Fitting a minibinder to the edge of a beta sheet

The exposed edge of a beta sheet poses a mixed chemical problem. Its backbone offers hydrogen bonds in fixed directions, while greasy and charged side chains lie close together around it, and a binder must compete with water for every polar group. Here the site belongs to a bacterial 6-carboxy-5,6,7,8-tetrahydropterin synthase, and the binder has 82 residues. All structures and binding effects described here are computed, and none is measured.

Target sequence: MAETFTVRVQKEQFTFCAAHFITYEGDKCERLHGHNYRVAVELAGPLDQNAYVFDFIALKHLVRQLTEQLDHRMLVPLHNPHFRLEVGEQEVVLQYANRQWRFPRDDCVLLPLGNTTAELLAKYLAERIRSLLRDKGFLPYWLRVEIEEAPGQTATYTWTNEDR

Starting binder: GYIRHPKSAVDDLLLILDIMRNASKELGKKGQITLVIDNGFTEIRIKDAKLAKKVIKEIKKALKKKGAKESEIEVKLPKENQ

Co-folded model of the target and the binder:
């Protein structure tokens, strides 16, 4: 097919502020810090009977729903092999080597990620958006999520429907 | 970087956490459950025996329904603190 229709949502309202740290170089771990993340979402798909790819208002609502789940949270990667986690009903305890952090459970969001890099957060959001779109009966040709963790520092994840 | 989707039982941790939370709420038993994740293994610590039976039953049911292998999640019951 030679032509493709896309829709993109990006607004100041698609931000979240979160605390985190990542492991790197196999033996290092950052100090606790945070970012004001900005999110943009773009998708392609066929036109419906109203000549829309997908309703902009509905898409904006889905994105806001997800950013609100991350906003003002400590991002906890469940799959980091360098962390020991104790997830209780009241607290999350995270250990790395000789260092330990204790967070109220409700201050944390537990993510099925190995690291909370902008790249993996973009993938996570894309997977969540795909699931929410599927619940609405919509399957895009492709979906792209951009996460800016600082001005000029943006990671992008693209998912493409392989049913071609 | 390219990132592959893991097809491991690790994706089931969120499901396990949901089961634990719902069972604790249903039985009104707070502060009884801790999930420990260490070096790629999980351990579920449950103080109350009735809650433990419910959680274990629901976890086994959920994992079987999803076709997950037990070898991908290792569940240890504490010897003295069930």
């Amino acid at each position: 097919m030679a032509e493709t229709f896309t829709v993109r949502v990006q607004k100041e309202q698609f931000t979240f502020c979160a605390a985190h740290f990542i492991t790197y170089e196999g033996d290092k771990c950052e100090r606790l810090h945070g970012h004001n993340y900005r999110v943009a979402v773009e998708l392609a798909g066929p036109l419906d009977q109203n000549a829309y790819v997908f309703d902009f208002i509905a898409l904006k609502h889905l994105v806001r729903q997800l950013t609100e789940q991350l906003d003002h949270r400590m991002l906890v990667p469940l799959h980091n092999p360098h962390f020991r986690l104790e997830v209780g009903e009241q607290e999350v305890v995270l250990q790395y080597a000789n260092r330990q952090w204790r967070f109220p459970r409700d201050d944390c969001v537990l993510l099925p990620l190995g690291n909370t890099t902008a790249e993996l957060l973009a993938k996570y959001l894309a997977e969540r958006i795909r699931s929410l779109l599927r619940d609405k009966g919509f399957l895009p040709y492709w979906l792209r999520v951009e996460i800016e963790e600082a001005p000029g520092q943006t990671a992008t994840y693209t998912w493409t429907n392989e049913d071609r | 970087g390219y990132i592959r989707h893991p097809k491991s039982a690790v994706d089931d941790l969120l499901l396990i956490l949901d089961i634990m939370r719902n069972a604790s709420k249903e039985l009104g038993k707070k502060g009884q459950i801790t999930l420990v994740i260490d070096n790629g293994f999980t351990e579920i610590r449950i103080k109350d025996a009735k809650l433990a039976k419910k959680v274990i039953k629901e976890i086994k049911k959920a994992l079987k329904k999803k076709g997950a292998k037990e070898s991908e999640i290792e569940v240890k019951l504490p010897k003295e603190n069930q």

In the starting model, the binder's second strand pairs with target L85 and V87, and its first helix lies against target L78, V87 and P112. This design is the first reference. Each candidate is made from the current reference and replaces it only if predicted to bind better. Mutations always refer to binder residues.

The first candidate is H5D. Binder H5, in the first strand, rests against target E127 and hydrogen-bonds to it. Relative to the reference, is this variant a tighter or a looser binder?

Result: Much looser, by prediction, and the model finds no reliable bound arrangement. Aspartate probably removes a hydrogen-bond donor and sets a negative charge beside the target's glutamate. H5 stays.

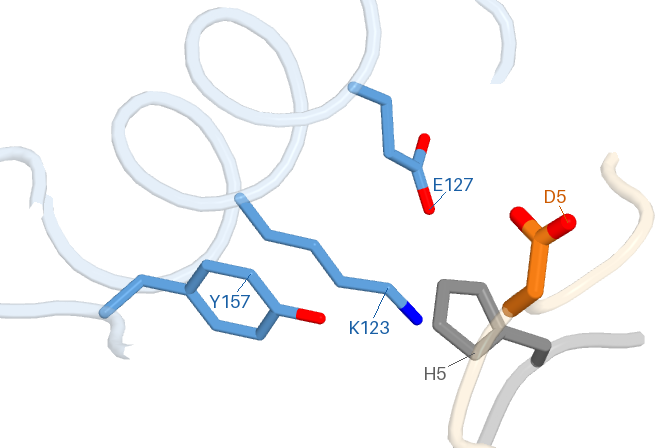
H5D laid onto the earlier pose near target K123, E127 and Y157, with the old side chain gray, the new one orange and target residues blue. Dashes in these pictures mark polar contacts in a single prediction; the text follows the consensus of the predictions, so the two can differ.

In D11S/L35Y, loop residue D11 has no steady target contact to begin with, while L35 in the second strand pairs its backbone with target V87. Does this combination reduce binding?

Result: Yes, it greatly reduces predicted binding, and the binder cannot be placed with confidence. A bulky tyrosine may disturb the strand pairing, though the loop mutation could also contribute.

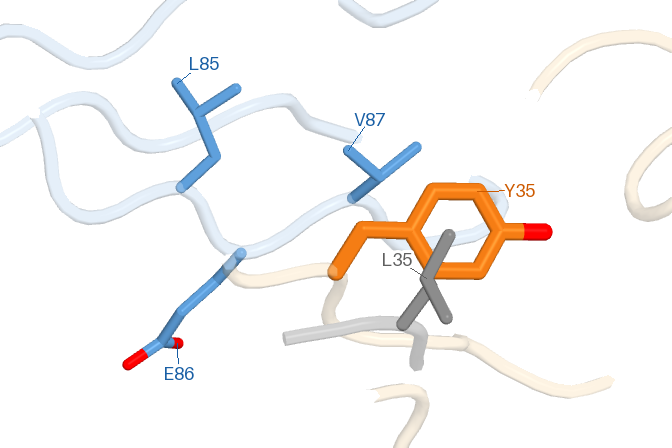
L35Y laid onto the earlier pose, beside target L85, E86 and V87.

K7I changes a loop lysine that has no lasting contact with the target. Would it hurt how this binder sticks?

Result: No, it is predicted to help. I7 settles against target H79, while binder L17 gains contact with target L110 and binder L35 with target V87. A compact nonpolar side chain plausibly covers the histidine ring better than a flexible, charged one. K7I joins the reference.

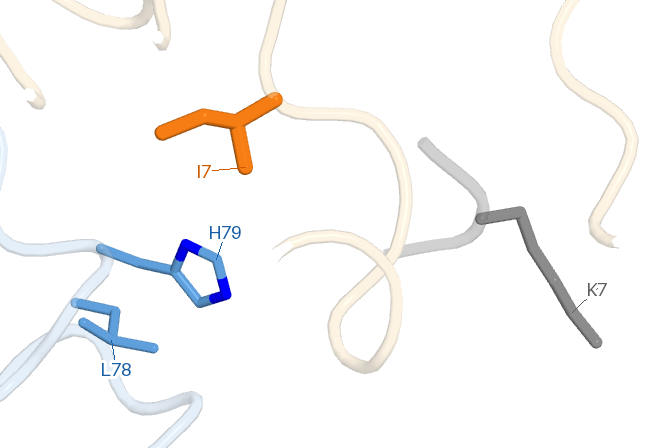
K7I near target L78 and H79, with the old binder laid onto the new pose.

L35F/I37F alters the second strand. L35 lies against target V87 and I37 against target L78 and L85, with backbone hydrogen bonds to V87 and L85 respectively. Does this candidate outperform the reference at binding?

Result: No, it is predicted to underperform badly, with no convincing docked structure. The aromatic rings may be too bulky to let the strands meet, but their separate effects are unknown.

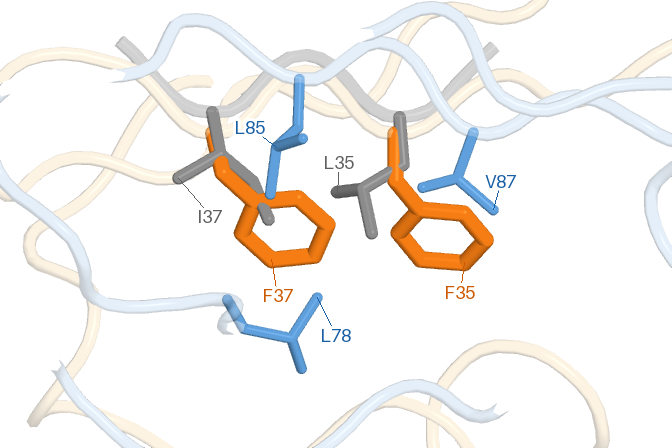
L35F and I37F with target L78, L85 and V87.

D38L replaces a second-strand aspartate that touches target R84 and forms a salt bridge with it. Does binding drop?

Result: Yes, predicted binding drops. Leucine still touches the arginine but cannot pair with its charge, which suggests that the salt bridge is what makes this contact valuable. D38 stays.

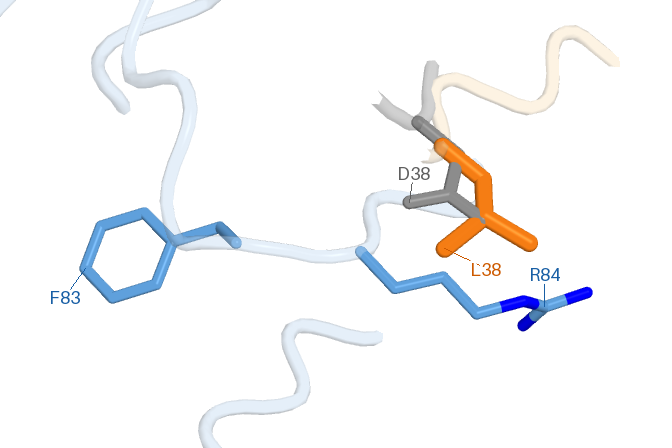
D38L beside target F83 and R84.

In V10N/I37F, the original loop valine grazes target H79, and I37 contacts target L78 and L85 while pairing with the L85 backbone. Is this candidate tighter or looser than the reference?

Result: Looser, in the prediction. N10 meets target P112, and F37 keeps the old contacts and adds target V87, but binder Q32 loses its backbone hydrogen bond to target E89. The ring may shift the strand at the expense of the preceding loop, although neither mutation is tested alone.

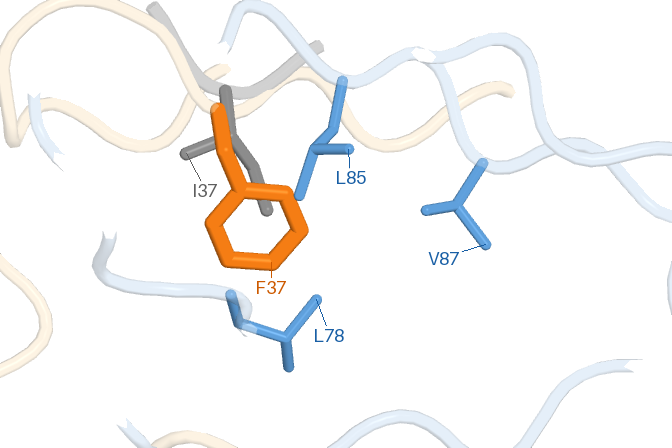
I37F among target L78, L85 and V87.

L14I/I33T changes a first-helix leucine that brushes target L78 and L110, and a second-strand isoleucine that skims target V87, G88 and E89. Does the pair reduce binding?

Result: No, it increases predicted binding. I14 sits more firmly on target L78 and L110, and T33 hydrogen-bonds to target E89 through both backbone and side chain. Binder S24 loses its bond to that glutamate, and binder L35 its packing against target V87. A hydroxyl suits a carboxylate, and the helix may also fit better, so either mutation could be responsible. Both enter the reference.

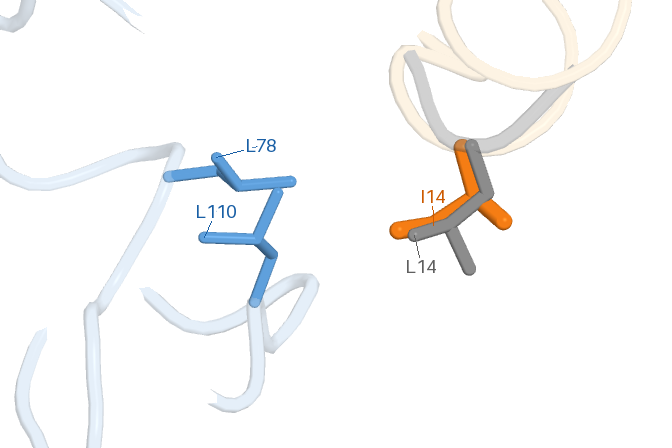
L14I with target L78 and L110.

V36M lengthens a second-strand side chain that only lightly meets target R84, L85 and E86. Would it hurt binding?

Result: Yes, it is predicted to hurt, even though M36 now lies against target E86. The contacts do not explain the loss. One possibility is that beta-branched valine holds the strand in shape better than methionine.

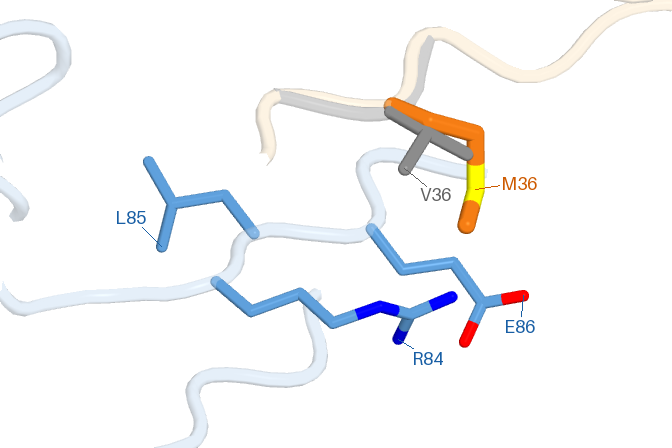
V36M opposite target R84, L85 and E86.

L13S/L17I alters the first helix, where L13 covers target L78 and H79 and L17 contacts target V87. Does this variant outperform the reference?

Result: No, it underperforms in the prediction. S13 hydrogen-bonds to target H79, and I17 only grazes target L78, R105 and L110. The new polar bond apparently fails to repay the nonpolar packing lost across the pair.

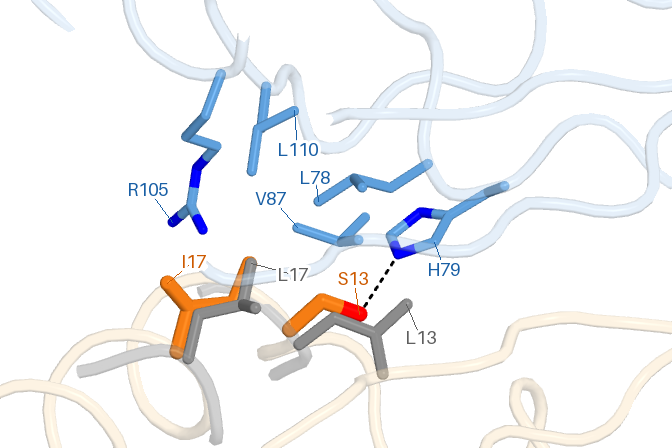
L13S and L17I with target L78, H79, V87, R105 and L110.

I16L/E58K changes one residue in the first helix and one in the second, neither in steady contact with the target. Does binding drop?

Result: No, predicted binding climbs. The new side chains also stay clear of the target, but binder D11 gains a backbone hydrogen bond to target H79, and binder R21 no longer sits near the like charge of target R105. An indirect adjustment of the helix is plausible, with no way to credit either mutation alone. Both are carried forward.

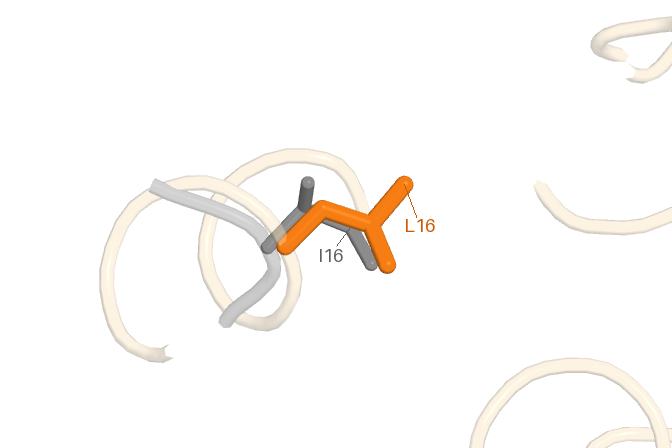
I16L, with no target residue close enough to be drawn.

T33S/I37M changes the threonine that hydrogen-bonds to target E89 and the isoleucine that pairs with and leans on target L85. Is the candidate a tighter or a looser binder?

Result: It is predicted to be far looser. M37 retains the old contacts and reaches target L78, but S33 makes only glancing contact with target V87, G88 and E89. Serine keeps a hydroxyl, so threonine's branching may be what positions this residue for bonding. Methionine's flexibility could add its own cost.

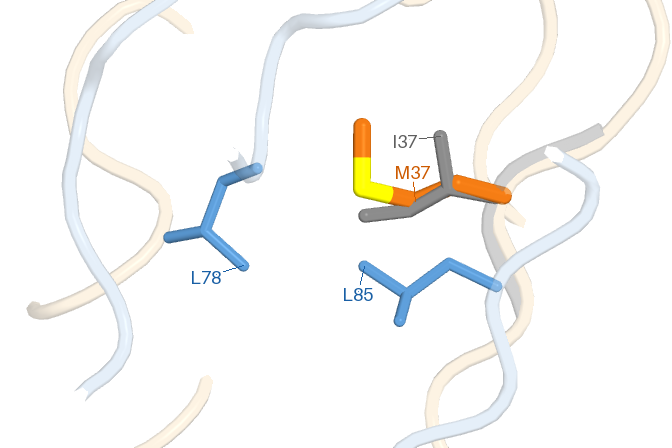
I37M beside target L78 and L85.

L35S puts a small polar side chain on the second strand, where L35 currently engages target V87 through backbone pairing alone. Does it reduce binding?

Result: Yes, it reduces computed binding. The pairing survives, and binder I14 gains contact with target L110, L111 and P112, but target H79 loses its hydrogen bond with binder D11 and its packing with binder L13. Leucine may help position the helix relative to the strand, so a side chain can matter even when the backbone makes the contact.

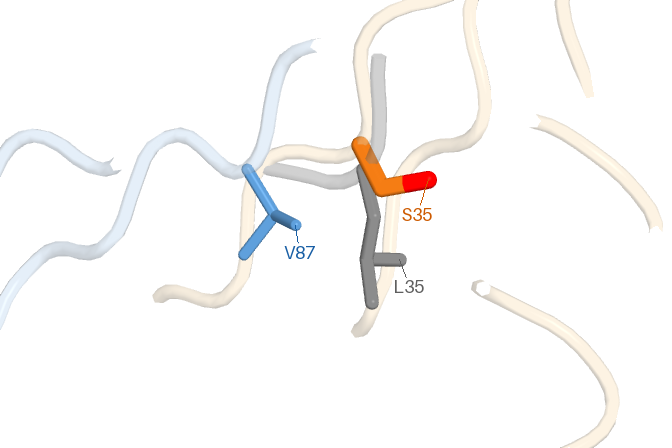
L35S opposite target V87.

L35Y/I37W replaces the strand residues paired with target V87 and L85, with I37 also packed against the latter. Would this hurt how the binder sticks?

Result: Yes, it is predicted to hurt severely, and no dependable complex emerges. As with the phenylalanine pair, large rings probably crowd positions that accommodate leucine and isoleucine.

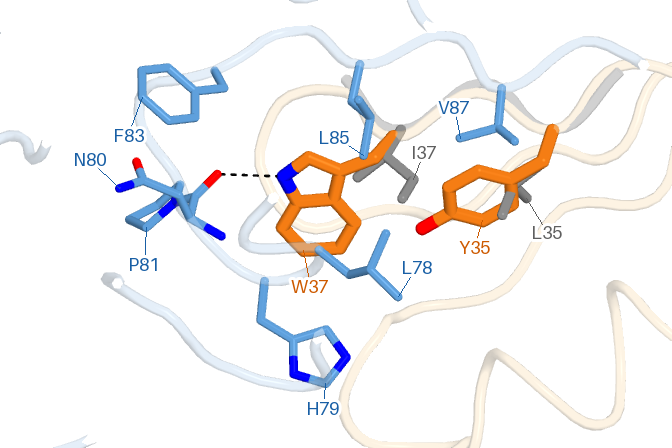
L35Y and I37W with target residues including L78, H79, F83, L85 and V87.

L13M/D38H changes the helix leucine lying on target L78 and H79 and the strand aspartate salt-bridged to target R84. Does this candidate outperform the reference?

Result: No, it is expected to bind less well. Both new residues preserve the packing, but the salt bridge disappears, as does the backbone bond from binder Q32 to target E89. Loss of the negative charge is a likely cause, in agreement with D38L, though methionine may share the blame.

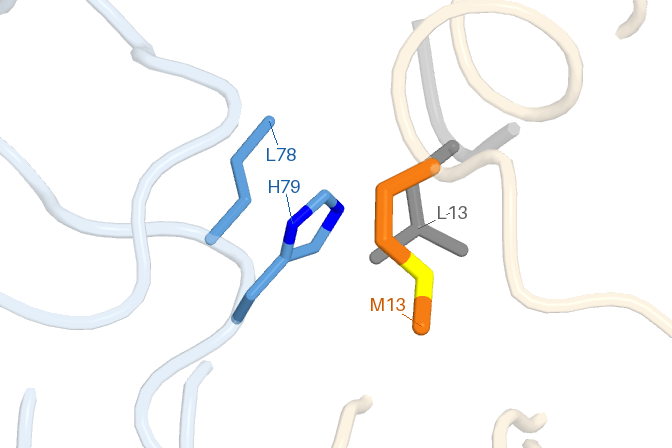
L13M against target L78 and H79.

In L17M/K30T, helix residue L17 starts in faint contact with target L78, V87, R105 and L110, and loop residue K30 just reaches target E89. Does binding drop?

Result: Yes, predicted binding drops sharply. M17 presses against target L78 and L110, T30 remains marginal at target E89, and binder D11 loses its bond to target H79. Methionine may displace the helix, or removing lysine may weaken attraction to the glutamate. The contacts alone do not account for so large a loss.

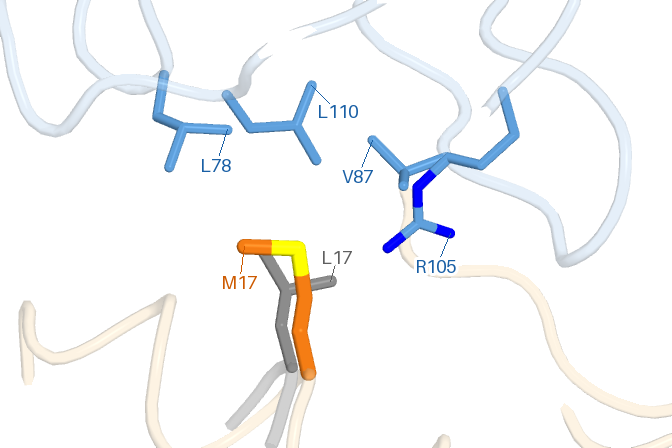
L17M among target L78, V87, R105 and L110.

T33N/I37V puts an amide in place of the threonine bonded to target E89 and shortens the isoleucine resting on target L85. Is this variant tighter or looser than the reference?

Result: Looser, as modelled. V37 keeps both pairing and packing with target L85. N33 only brushes target V87, G88 and E89, and binder Q32 also loses its bond to the glutamate. This points toward position 33, without excluding a cost from the smaller valine.

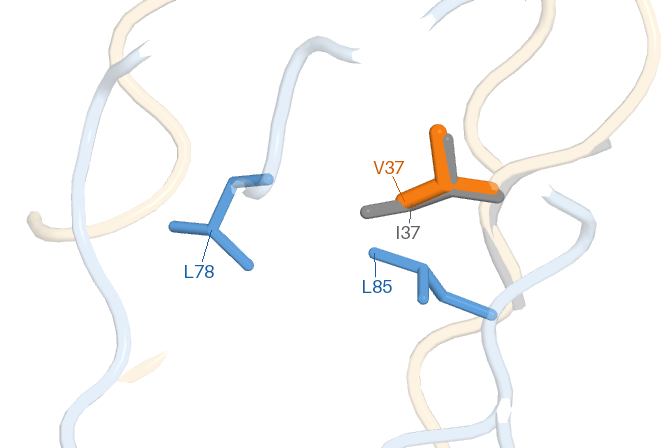
I37V beside target L78 and L85.

K30Q/T33Y changes the loop lysine that lightly touches target E89 and the strand threonine that hydrogen-bonds to it. Does the pair reduce binding?

Result: Yes, it reduces predicted binding by a wide margin. Q30 and Y33 both lie against target E89, and binder T34 gains contact with target E86. However, the hydrogen bonds from position 33 vanish, along with the bond from binder D11 to target H79. Covering a carboxylate is probably a poor substitute for bonding to it, though the mutations are not separated.

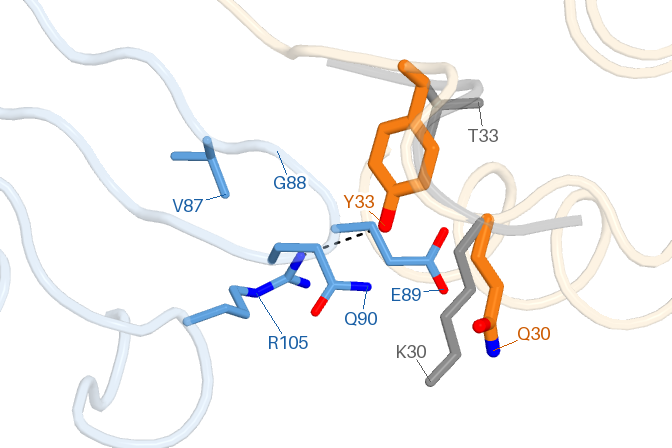
K30Q and T33Y with target V87, G88, E89, Q90 and R105.

The best design overall is K7I/L14I/I16L/I33T/E58K. It is predicted to bind far better than the start, and its interface is modelled with confidence.

Final binder: GYIRHPISAVDDLILLLDIMRNASKELGKKGQTTLVIDNGFTEIRIKDAKLAKKVIKKIKKALKKKGAKESEIEVKLPKENQ

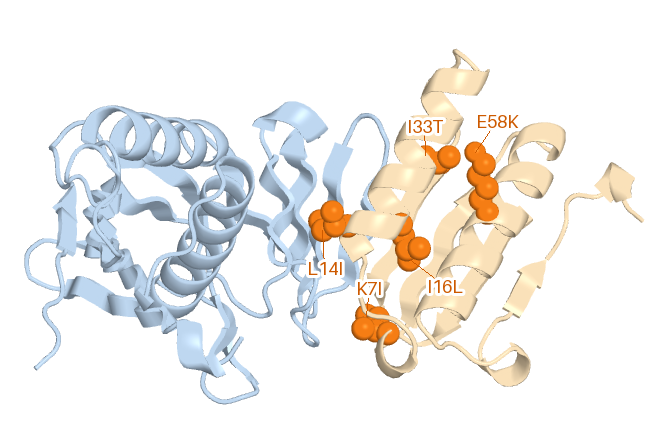
The whole final complex, with the target pale blue, the binder pale orange and the side chains that differ from the start as orange spheres.

For this target, the predictions favor a binder strand paired with target L85 and V87, with polar anchors at either end. Binder positions 35 and 37 do best with medium aliphatic side chains, leucine and isoleucine, although position 37 is never varied alone. Between them, valine is preferred to methionine. At one end, binder D38 supplies a negative charge for target R84. At the other, binder T33 joins S24 and the backbones of G31 and Q32 in hydrogen-bonding to target E89.

Beside the strand, the predictions favor nonpolar binder residues at 13 and 14 over target L78, with L13 and the D11 backbone also engaging target H79. Isoleucine is preferred to lysine at binder position 7, although its direct contact does not persist in the final model, and histidine is strongly preferred to aspartate at 5. The predictions argue against aromatic rings at binder positions 33, 35 and 37, serine at 35, and losing the charge at 38. Added packing repeatedly fails to help when it comes with the loss of hydrogen bonds to target H79 or E89.